# Minibinder variants against chemotaxis protein CheX

Target, CheX: MTDDTASFELPKIMKVDDCETLHGFLAGAQGKHIAFDCSAVERLSGLSAQILVMAAGVWRGQSLDVTFGSPSDGFAQSVTMLGLNDLLFPDQVTA

Starting binder, 64 residues: SAREALIIAIFKLTRTVFSRAGKRGVSPDRREELYDKLFAGFDLARTVEDAKAAAEAILKLIDQ

A model of the two together, with the target as the first chain:
Amino acid sequence: MTDDTASFELPKIMKVDDCETLHGFLAGAQGKHIAFDCSAVERLSGLSAQILVMAAGVWRGQSLDVTFGSPSDGFAQSVTMLGLNDLLFPDQVTA
Amino acid sequence: SAREALIIAIFKLTRTVFSRAGKRGVSPDRREELYDKLFAGFDLARTVEDAKAAAEAILKLIDQ
């Protein structure tokens, strides 16, 4: 397995500048697997969540992995409140 | 496939809008408003042309 993985640490709360930085990271990491570190997240905004969904759609559509590692309570709660569990965690149905 | 082409176009169009807003010095609050509108338009898009139209509408607002 020669595929590279690029890692990105999600901030506590993503402001619009952070969302732009995240999108720039993804643009530079095309062709690589993505490993998000979700441990610091206090809350996801709707905009930040949409960028994560877009990343999952683009990468997984190209048979590349996108993982959301070490999810904090704030991350998990935000994903559930936004209705995104199935989109972000398709292999895992967590009730 | 058409679905994969649409998602890729949306990713590229998002980059274009983010870059233009940065170059124009659009305020953070205004950028957040515009990006919410952009993604709402992308949610309605069924074709690449729909996604381009959604992005062009936002670029016009940025450029005014």

The site was a largely helical face of CheX. It ran from V16 and the acidic D17 and E20, past H23, to a hydrophobic surface that included L26, A27, L47, I51, M54, V58 and W59. The starting binder met it with I7, F11, T14, R15 and F18 from helix 1, and R31, Y35 and F39 from helix 2.

Binding was judged from predicted interfaces, so structures and outcomes alike were computed, not measured. Each round mutated the reference, meaning the best binder so far.

## Round 1: R15K and R31P

This round examined R15K with R31P. Predicted binding was greatly diminished, and the start remained the reference. The variant could not be placed reliably. Binder R15 had lain against target H23 and A27, while R31 had formed salt bridges with target D17 and E20. Proline removed that charge and may have distorted helix 2, though neither mutation was isolated.

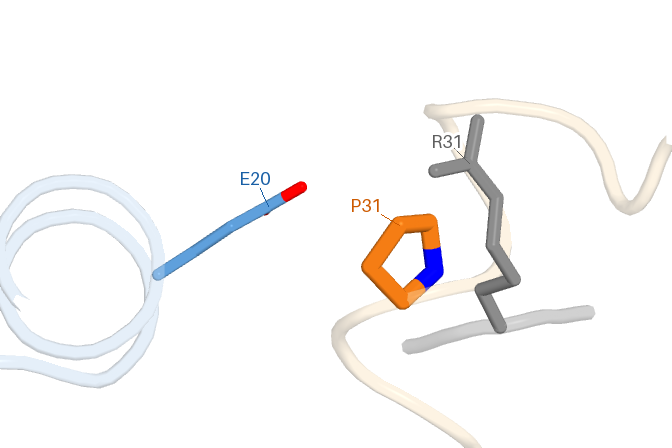
R31P near target E20, with the old binder overlaid on the new pose (old side chain gray, new orange, target residues blue). Each close-up shows one of several predicted models, with close polar atoms joined by dashes; a bond that most other predictions lack is treated as absent in the text.

## Round 2: F39V

In the modelled complex, F39V bound less favorably than the reference and was dropped. The phenylalanine had spanned target L47, Q50, I51 and M54, whereas valine reached only target G46 and L47. Contacts also shifted elsewhere, but the likely cost was poorer coverage of this hydrophobic patch.

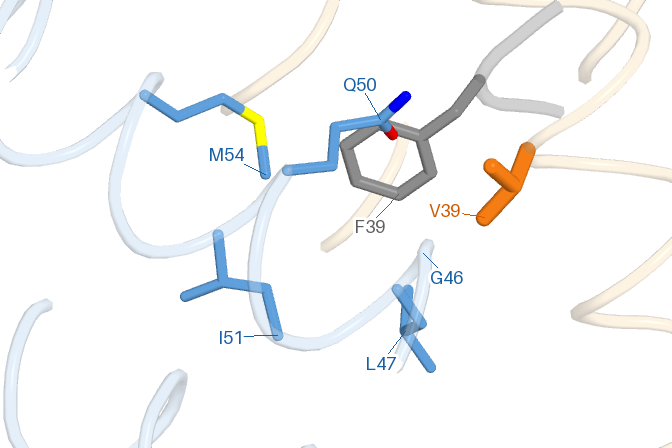
F39V with target G46, L47, Q50, I51 and M54.

## Round 3: F11I and F39K

For the binder carrying F11I and F39K, predicted association was strongly disfavored, and the reference stood. No dependable pose emerged. Binder F11 had nestled among target H23, L26, A27, M54, V58 and W59. Removing both rings while placing a charge by the hydrophobic surface probably undermined the interface core.

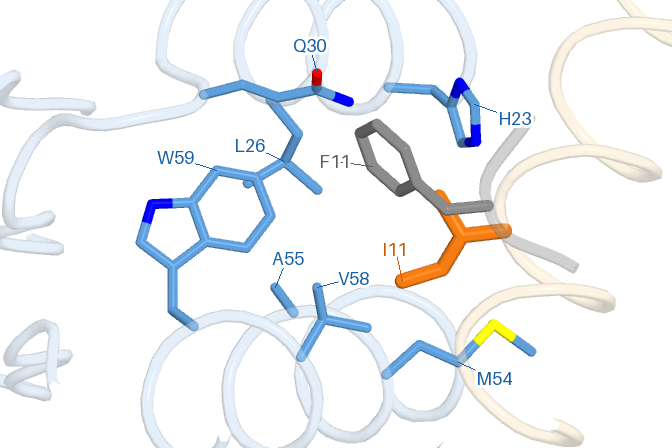
F11I among target residues including H23, L26, M54, V58 and W59.

## Round 4: F11Y

F11Y against the reference gave a large predicted advantage to the reference. Adding only a hydroxyl left the binding mode uncertain. The largely nonpolar pocket may have lacked room or a hydrogen-bond partner for a polar group at the ring's tip.

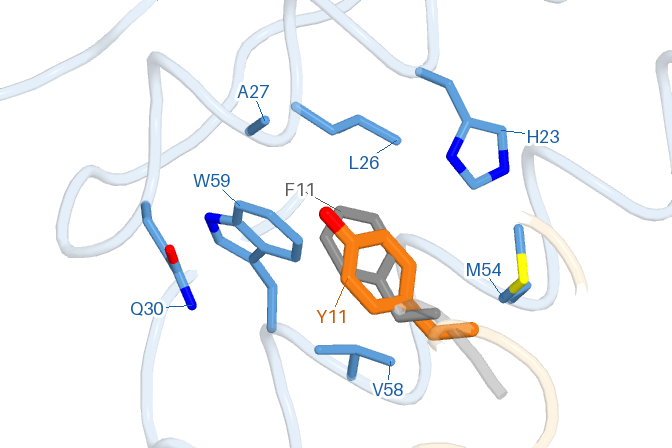
F11Y with target H23, L26, A27, Q30, M54, V58 and W59.

## Round 5: G22R and P28S

G22R and P28S were examined together. They enhanced predicted binding, and both entered the reference. Glycine had made no lasting contact from helix 1, but arginine formed salt bridges with target D17 and E20. Binder position 28 only grazed target V16 before and after, so the charge pairing was the likelier cause, although it was not tested alone.

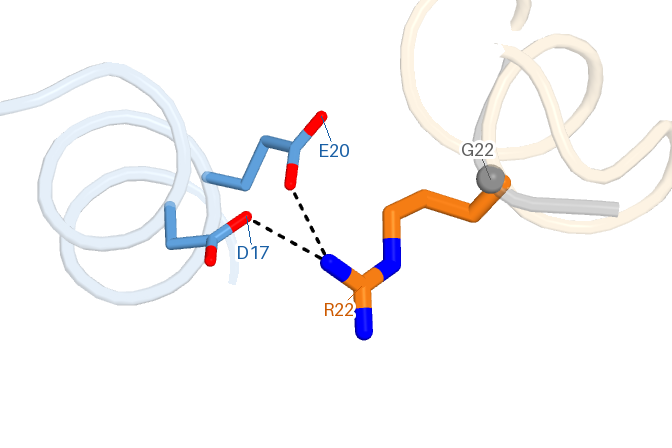
G22R with target D17 and E20.

## Round 6: I10Y and F11L

The I10Y and F11L variant was modelled to bind far less favorably than the reference and was discarded. Binder Y10 settled against target M54, which isoleucine had only brushed. Binder L11 kept the backbone hydrogen bond to target H23 but lost target L26, A27 and M54, suggesting an underfilled pocket. Either mutation could have contributed.

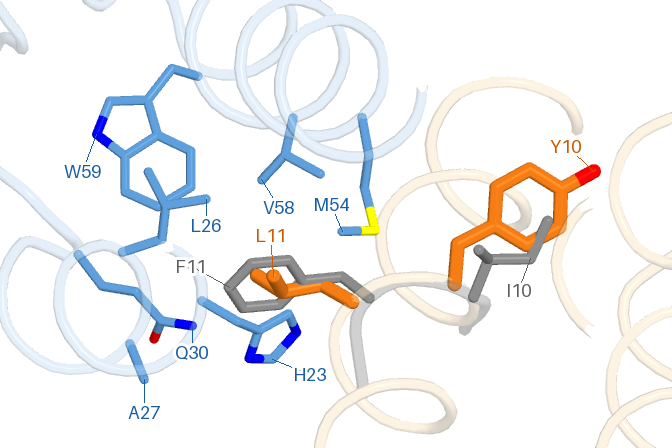
F11L and I10Y near target residues including H23, L26, A27 and M54.

## Round 7: I8Q and F11D

With I8Q and F11D, computed association was disfavored, and neither was kept. Binder position 8 stayed marginal. Binder D11 added a hydrogen bond to target H23 but lost target L26, A27 and W59. The new bond may have partly offset the lost hydrophobic packing.

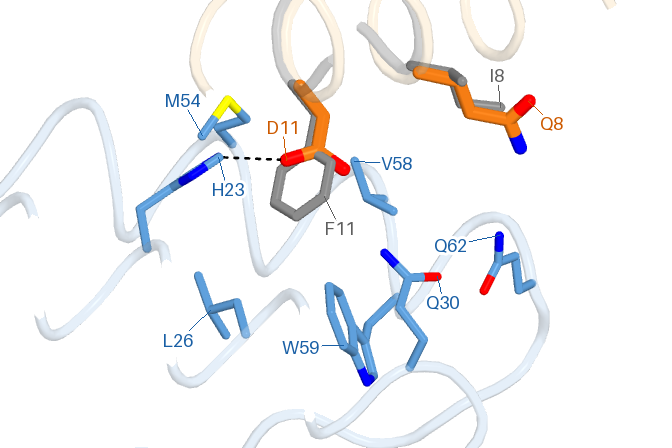
F11D and I8Q near target residues including H23, M54, V58 and Q62.

## Round 8: T14M and R15Q

Comparing T14M and R15Q with the reference left the reference far ahead in predicted binding. Binder M14 retained target H23 and M54 and reached target I51, which binder F18 lost. Binder Q15 no longer met target A27. Methionine may have crowded its neighbor on helix 1, but the mutations were not separated.

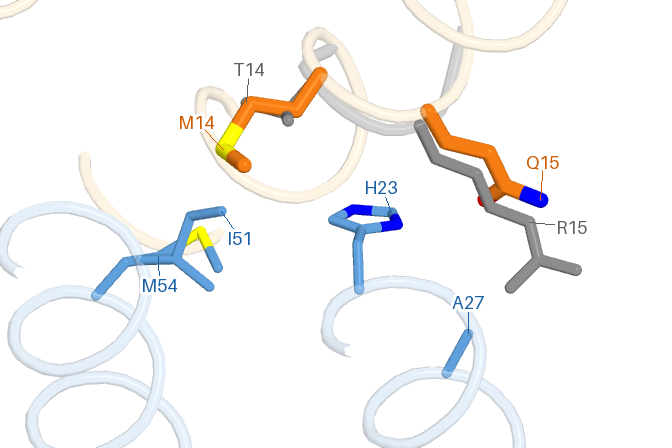
T14M and R15Q with target H23, A27, I51 and M54.

## Round 9: S28F

S28F was examined alone. It diminished predicted binding, so serine stayed. Serine had skimmed target V16 from helix 2, whereas phenylalanine rested on target V16 and D17. The extra contact did not help, perhaps because a nonpolar ring shielded an acidic group from water.

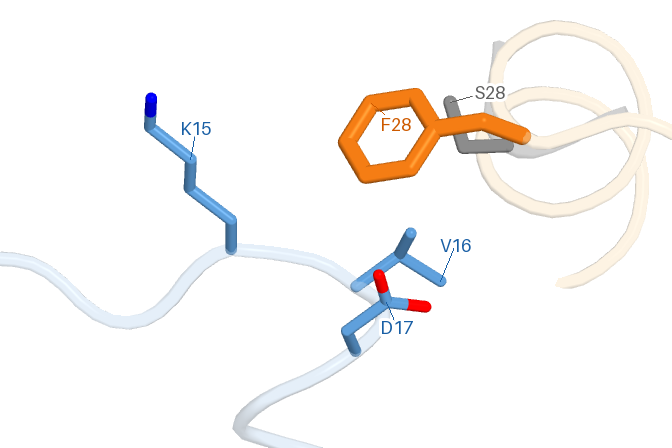
S28F with target K15, V16 and D17.

## Round 10: R15M and F18D

In the predictions, the R15M and F18D variant bound much less favorably than the reference and was set aside. Its placement was unreliable. Binder F18 had covered target E20, H23 and I51, so aspartate plausibly lost packing and repelled the glutamate. The share due to R15M was unknown.

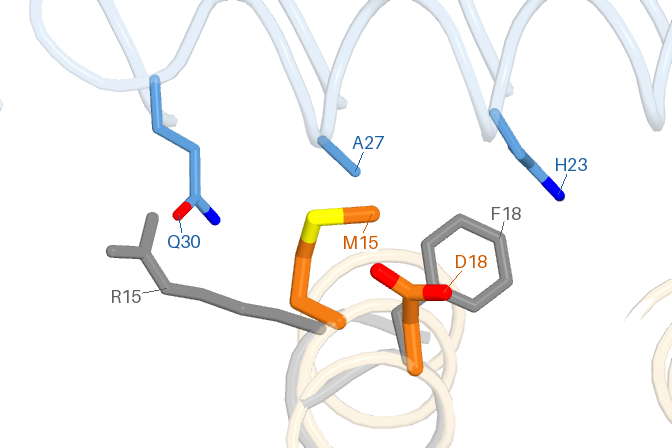
R15M and F18D near target H23, A27 and Q30, with the old binder overlaid on the new pose.

## Round 11: R15G

For the binder carrying R15G, predicted association was favored, and it became the reference. The arginine's contacts with target H23 and A27 gave way to a backbone hydrogen bond to that histidine. Removing the side chain may have let helix 1 approach more closely than the long lysine, glutamine or methionine of earlier pairs would allow.

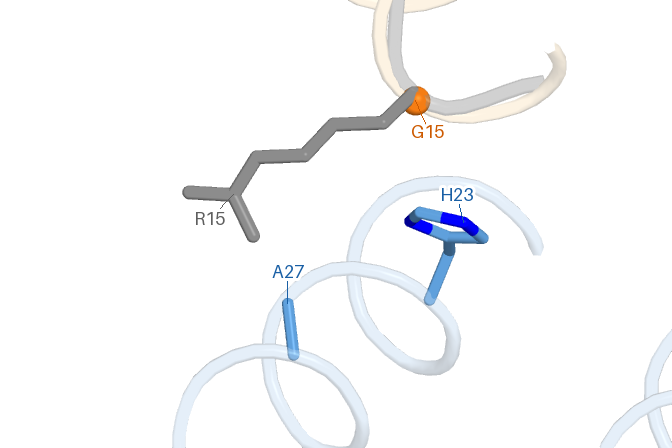
R15G with target H23 and A27.

## Round 12: E4S and R31N

E4S with R31N, set against the reference, gave the reference a wide predicted lead. Binder position 4 remained at the fringe of target G61. Binder N31 lost the salt bridges to target D17 and E20, and binder R22 also lost target D17. Weaker charge pairing was the likely explanation, though R31N was not isolated.

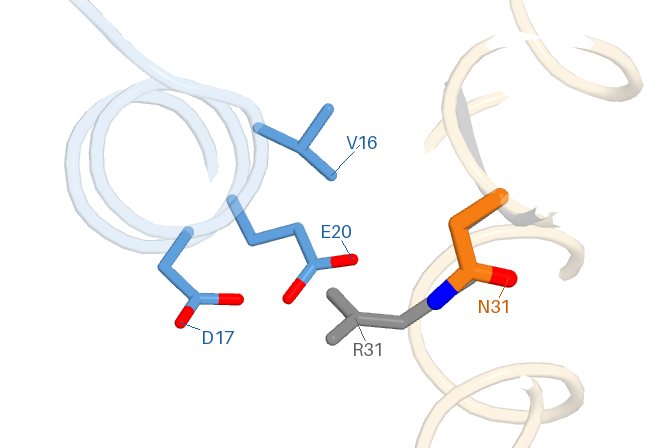
R31N with target V16, D17 and E20.

## Round 13: E4L and I7P

This round examined E4L with I7P. Predicted binding was enhanced, and both were carried forward. Binder L4 lay against target G61 and Q62, where glutamate had scarcely reached the surface. Binder P7 largely withdrew from target G57 and V58. Binder F11 also lost target V58, and binder R31 stopped packing against target E20 while keeping its salt bridge. Leucine's gain may have outweighed these losses, but the contacts did not fully explain the result.

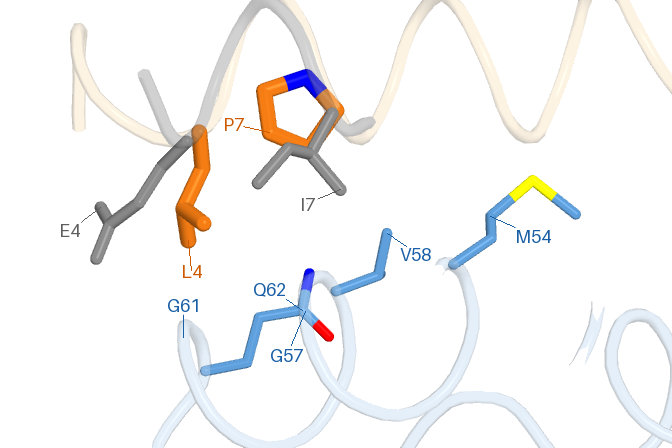
E4L and I7P with target M54, G57, V58, G61 and Q62.

## Round 14: F11W and Y35S

In the modelled complex, the F11W and Y35S variant bound far less favorably, and the reference held. Binder W11 kept most of the pocket but lost target A27. Binder S35 kept target L47, giving up target V16 and both packing and a hydrogen bond with target E20. An oversized ring, an undersized serine or both could have been responsible.

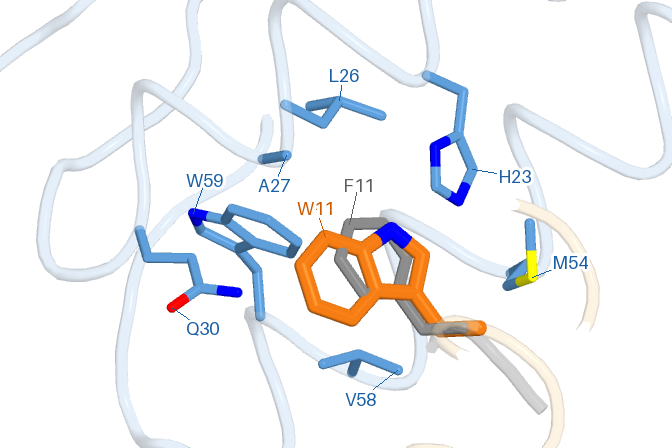
F11W among target residues including H23, L26, A27, M54 and W59.

## Round 15: R22K and Y35V

With R22K and Y35V, predicted association was disfavored, and both were dropped. Binder K22 preserved the salt bridge to target E20 but not the packing against it. Binder V35, like serine, reached only target L47. Binder F18 gained target C19, apparently too little to compensate for the thinner coverage around target E20.

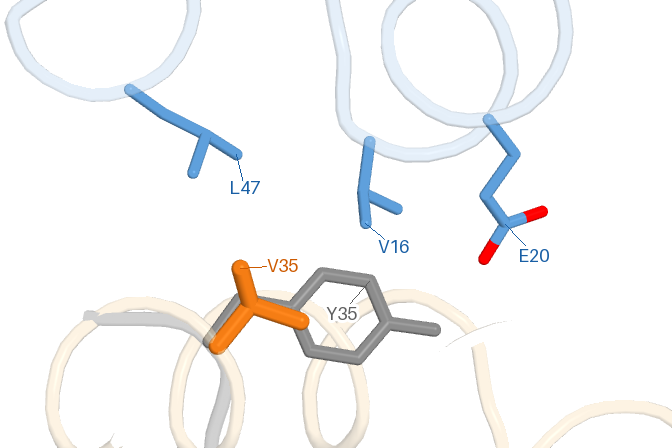
Y35V with target V16, E20 and L47.

## Round 16: K23E and A40D

K23E with A40D against the reference was roughly a tie in predicted binding, and the reference was retained. Neither position engaged the target consistently before or after, which probably explained the tolerance for acidic side chains. Binder F39 lost target I51 without evident cost.

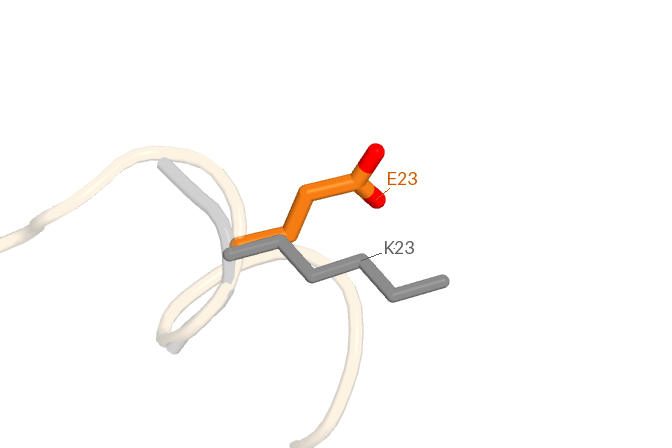
K23E, with no target residue close enough to be drawn.

## Round 17: R31Y

R31Y was examined alone. It sharply diminished predicted binding and was not kept. Tyrosine still touched target V16 but could not form the salt bridges to target D17 and E20. Nearby binder Y35 also lost target V16 and E20, including its hydrogen bond. This suggested that the arginine both paired with the acids and helped seat helix 2.

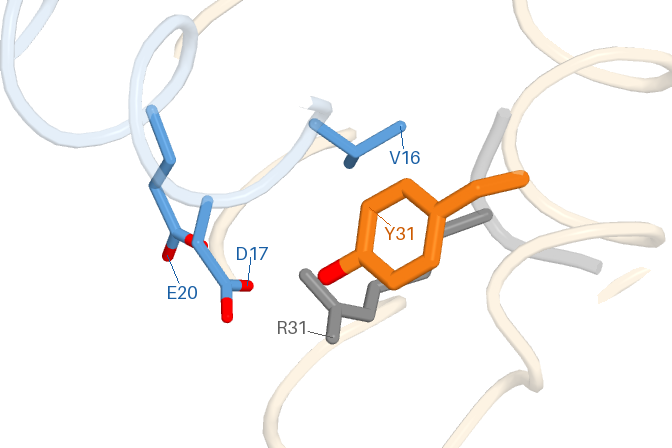
R31Y with target V16, D17 and E20.

## Round 18: L4Y and F39L

The L4Y and F39L variant was computed to bind less favorably, leaving the reference unchanged. Binder Y4 kept target G61 but lost target Q62. Binder L39 kept target L47 and Q50 but lost target I51. The shorter reach echoed F39V, although L4Y may have shared the cost.

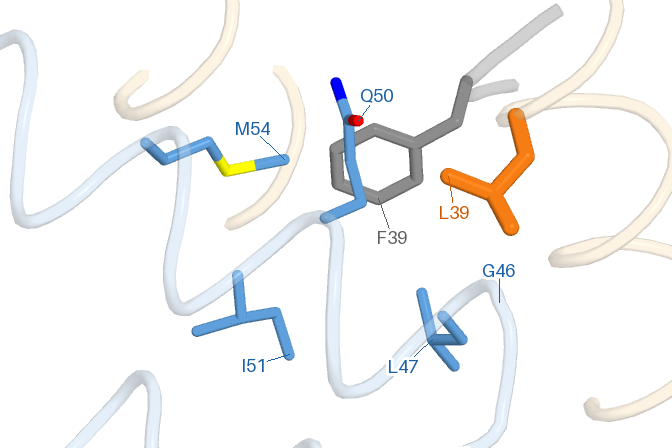
F39L with target G46, L47, Q50, I51 and M54.

## The best design

The round 13 variant was the best overall, carrying E4L, I7P, R15G, G22R and P28S. It was predicted to bind far better than the start, with a confidently modelled interface.

Final binder: SARLALPIAIFKLTGTVFSRARKRGVSSDRREELYDKLFAGFDLARTVEDAKAAAEAILKLIDQ

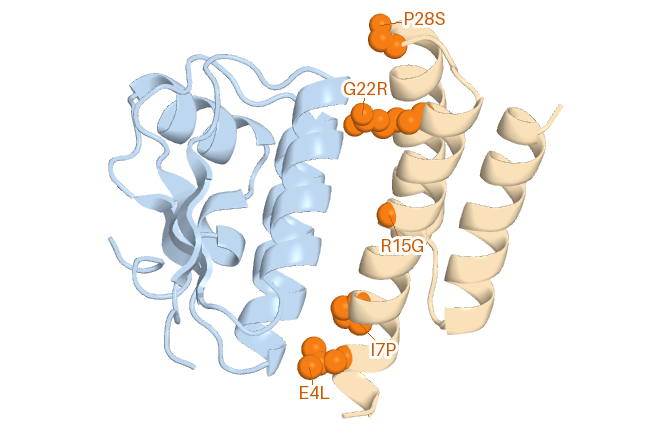
The whole final complex, with the target pale blue, the binder pale orange and side chains that differ from the start as orange spheres.

## What CheX wanted from a binder

The predictions favored a hydrophobic core of phenylalanines: binder F11 in the pocket by target H23, L26, M54 and W59, binder F18 over target I51, and binder F39 by target L47. Single mutations supported F11 and F39, whereas F18 and neighboring T14 were changed only in pairs.

Opposite target D17 and E20, they favored arginines at binder positions 22 and 31, with tyrosine at 35 supplying both reach and a hydrogen bond. Glycine was preferred at binder position 15, beside target H23. Binder L4 and P7 were favored as a pair.

The predictions argued against replacing binder F11, even with tyrosine, shrinking binder F39, removing the charge of binder R31 or placing phenylalanine at binder position 28. Paired mutations also cautioned against an acid at binder position 18, extra bulk at 14 and short side chains at 35.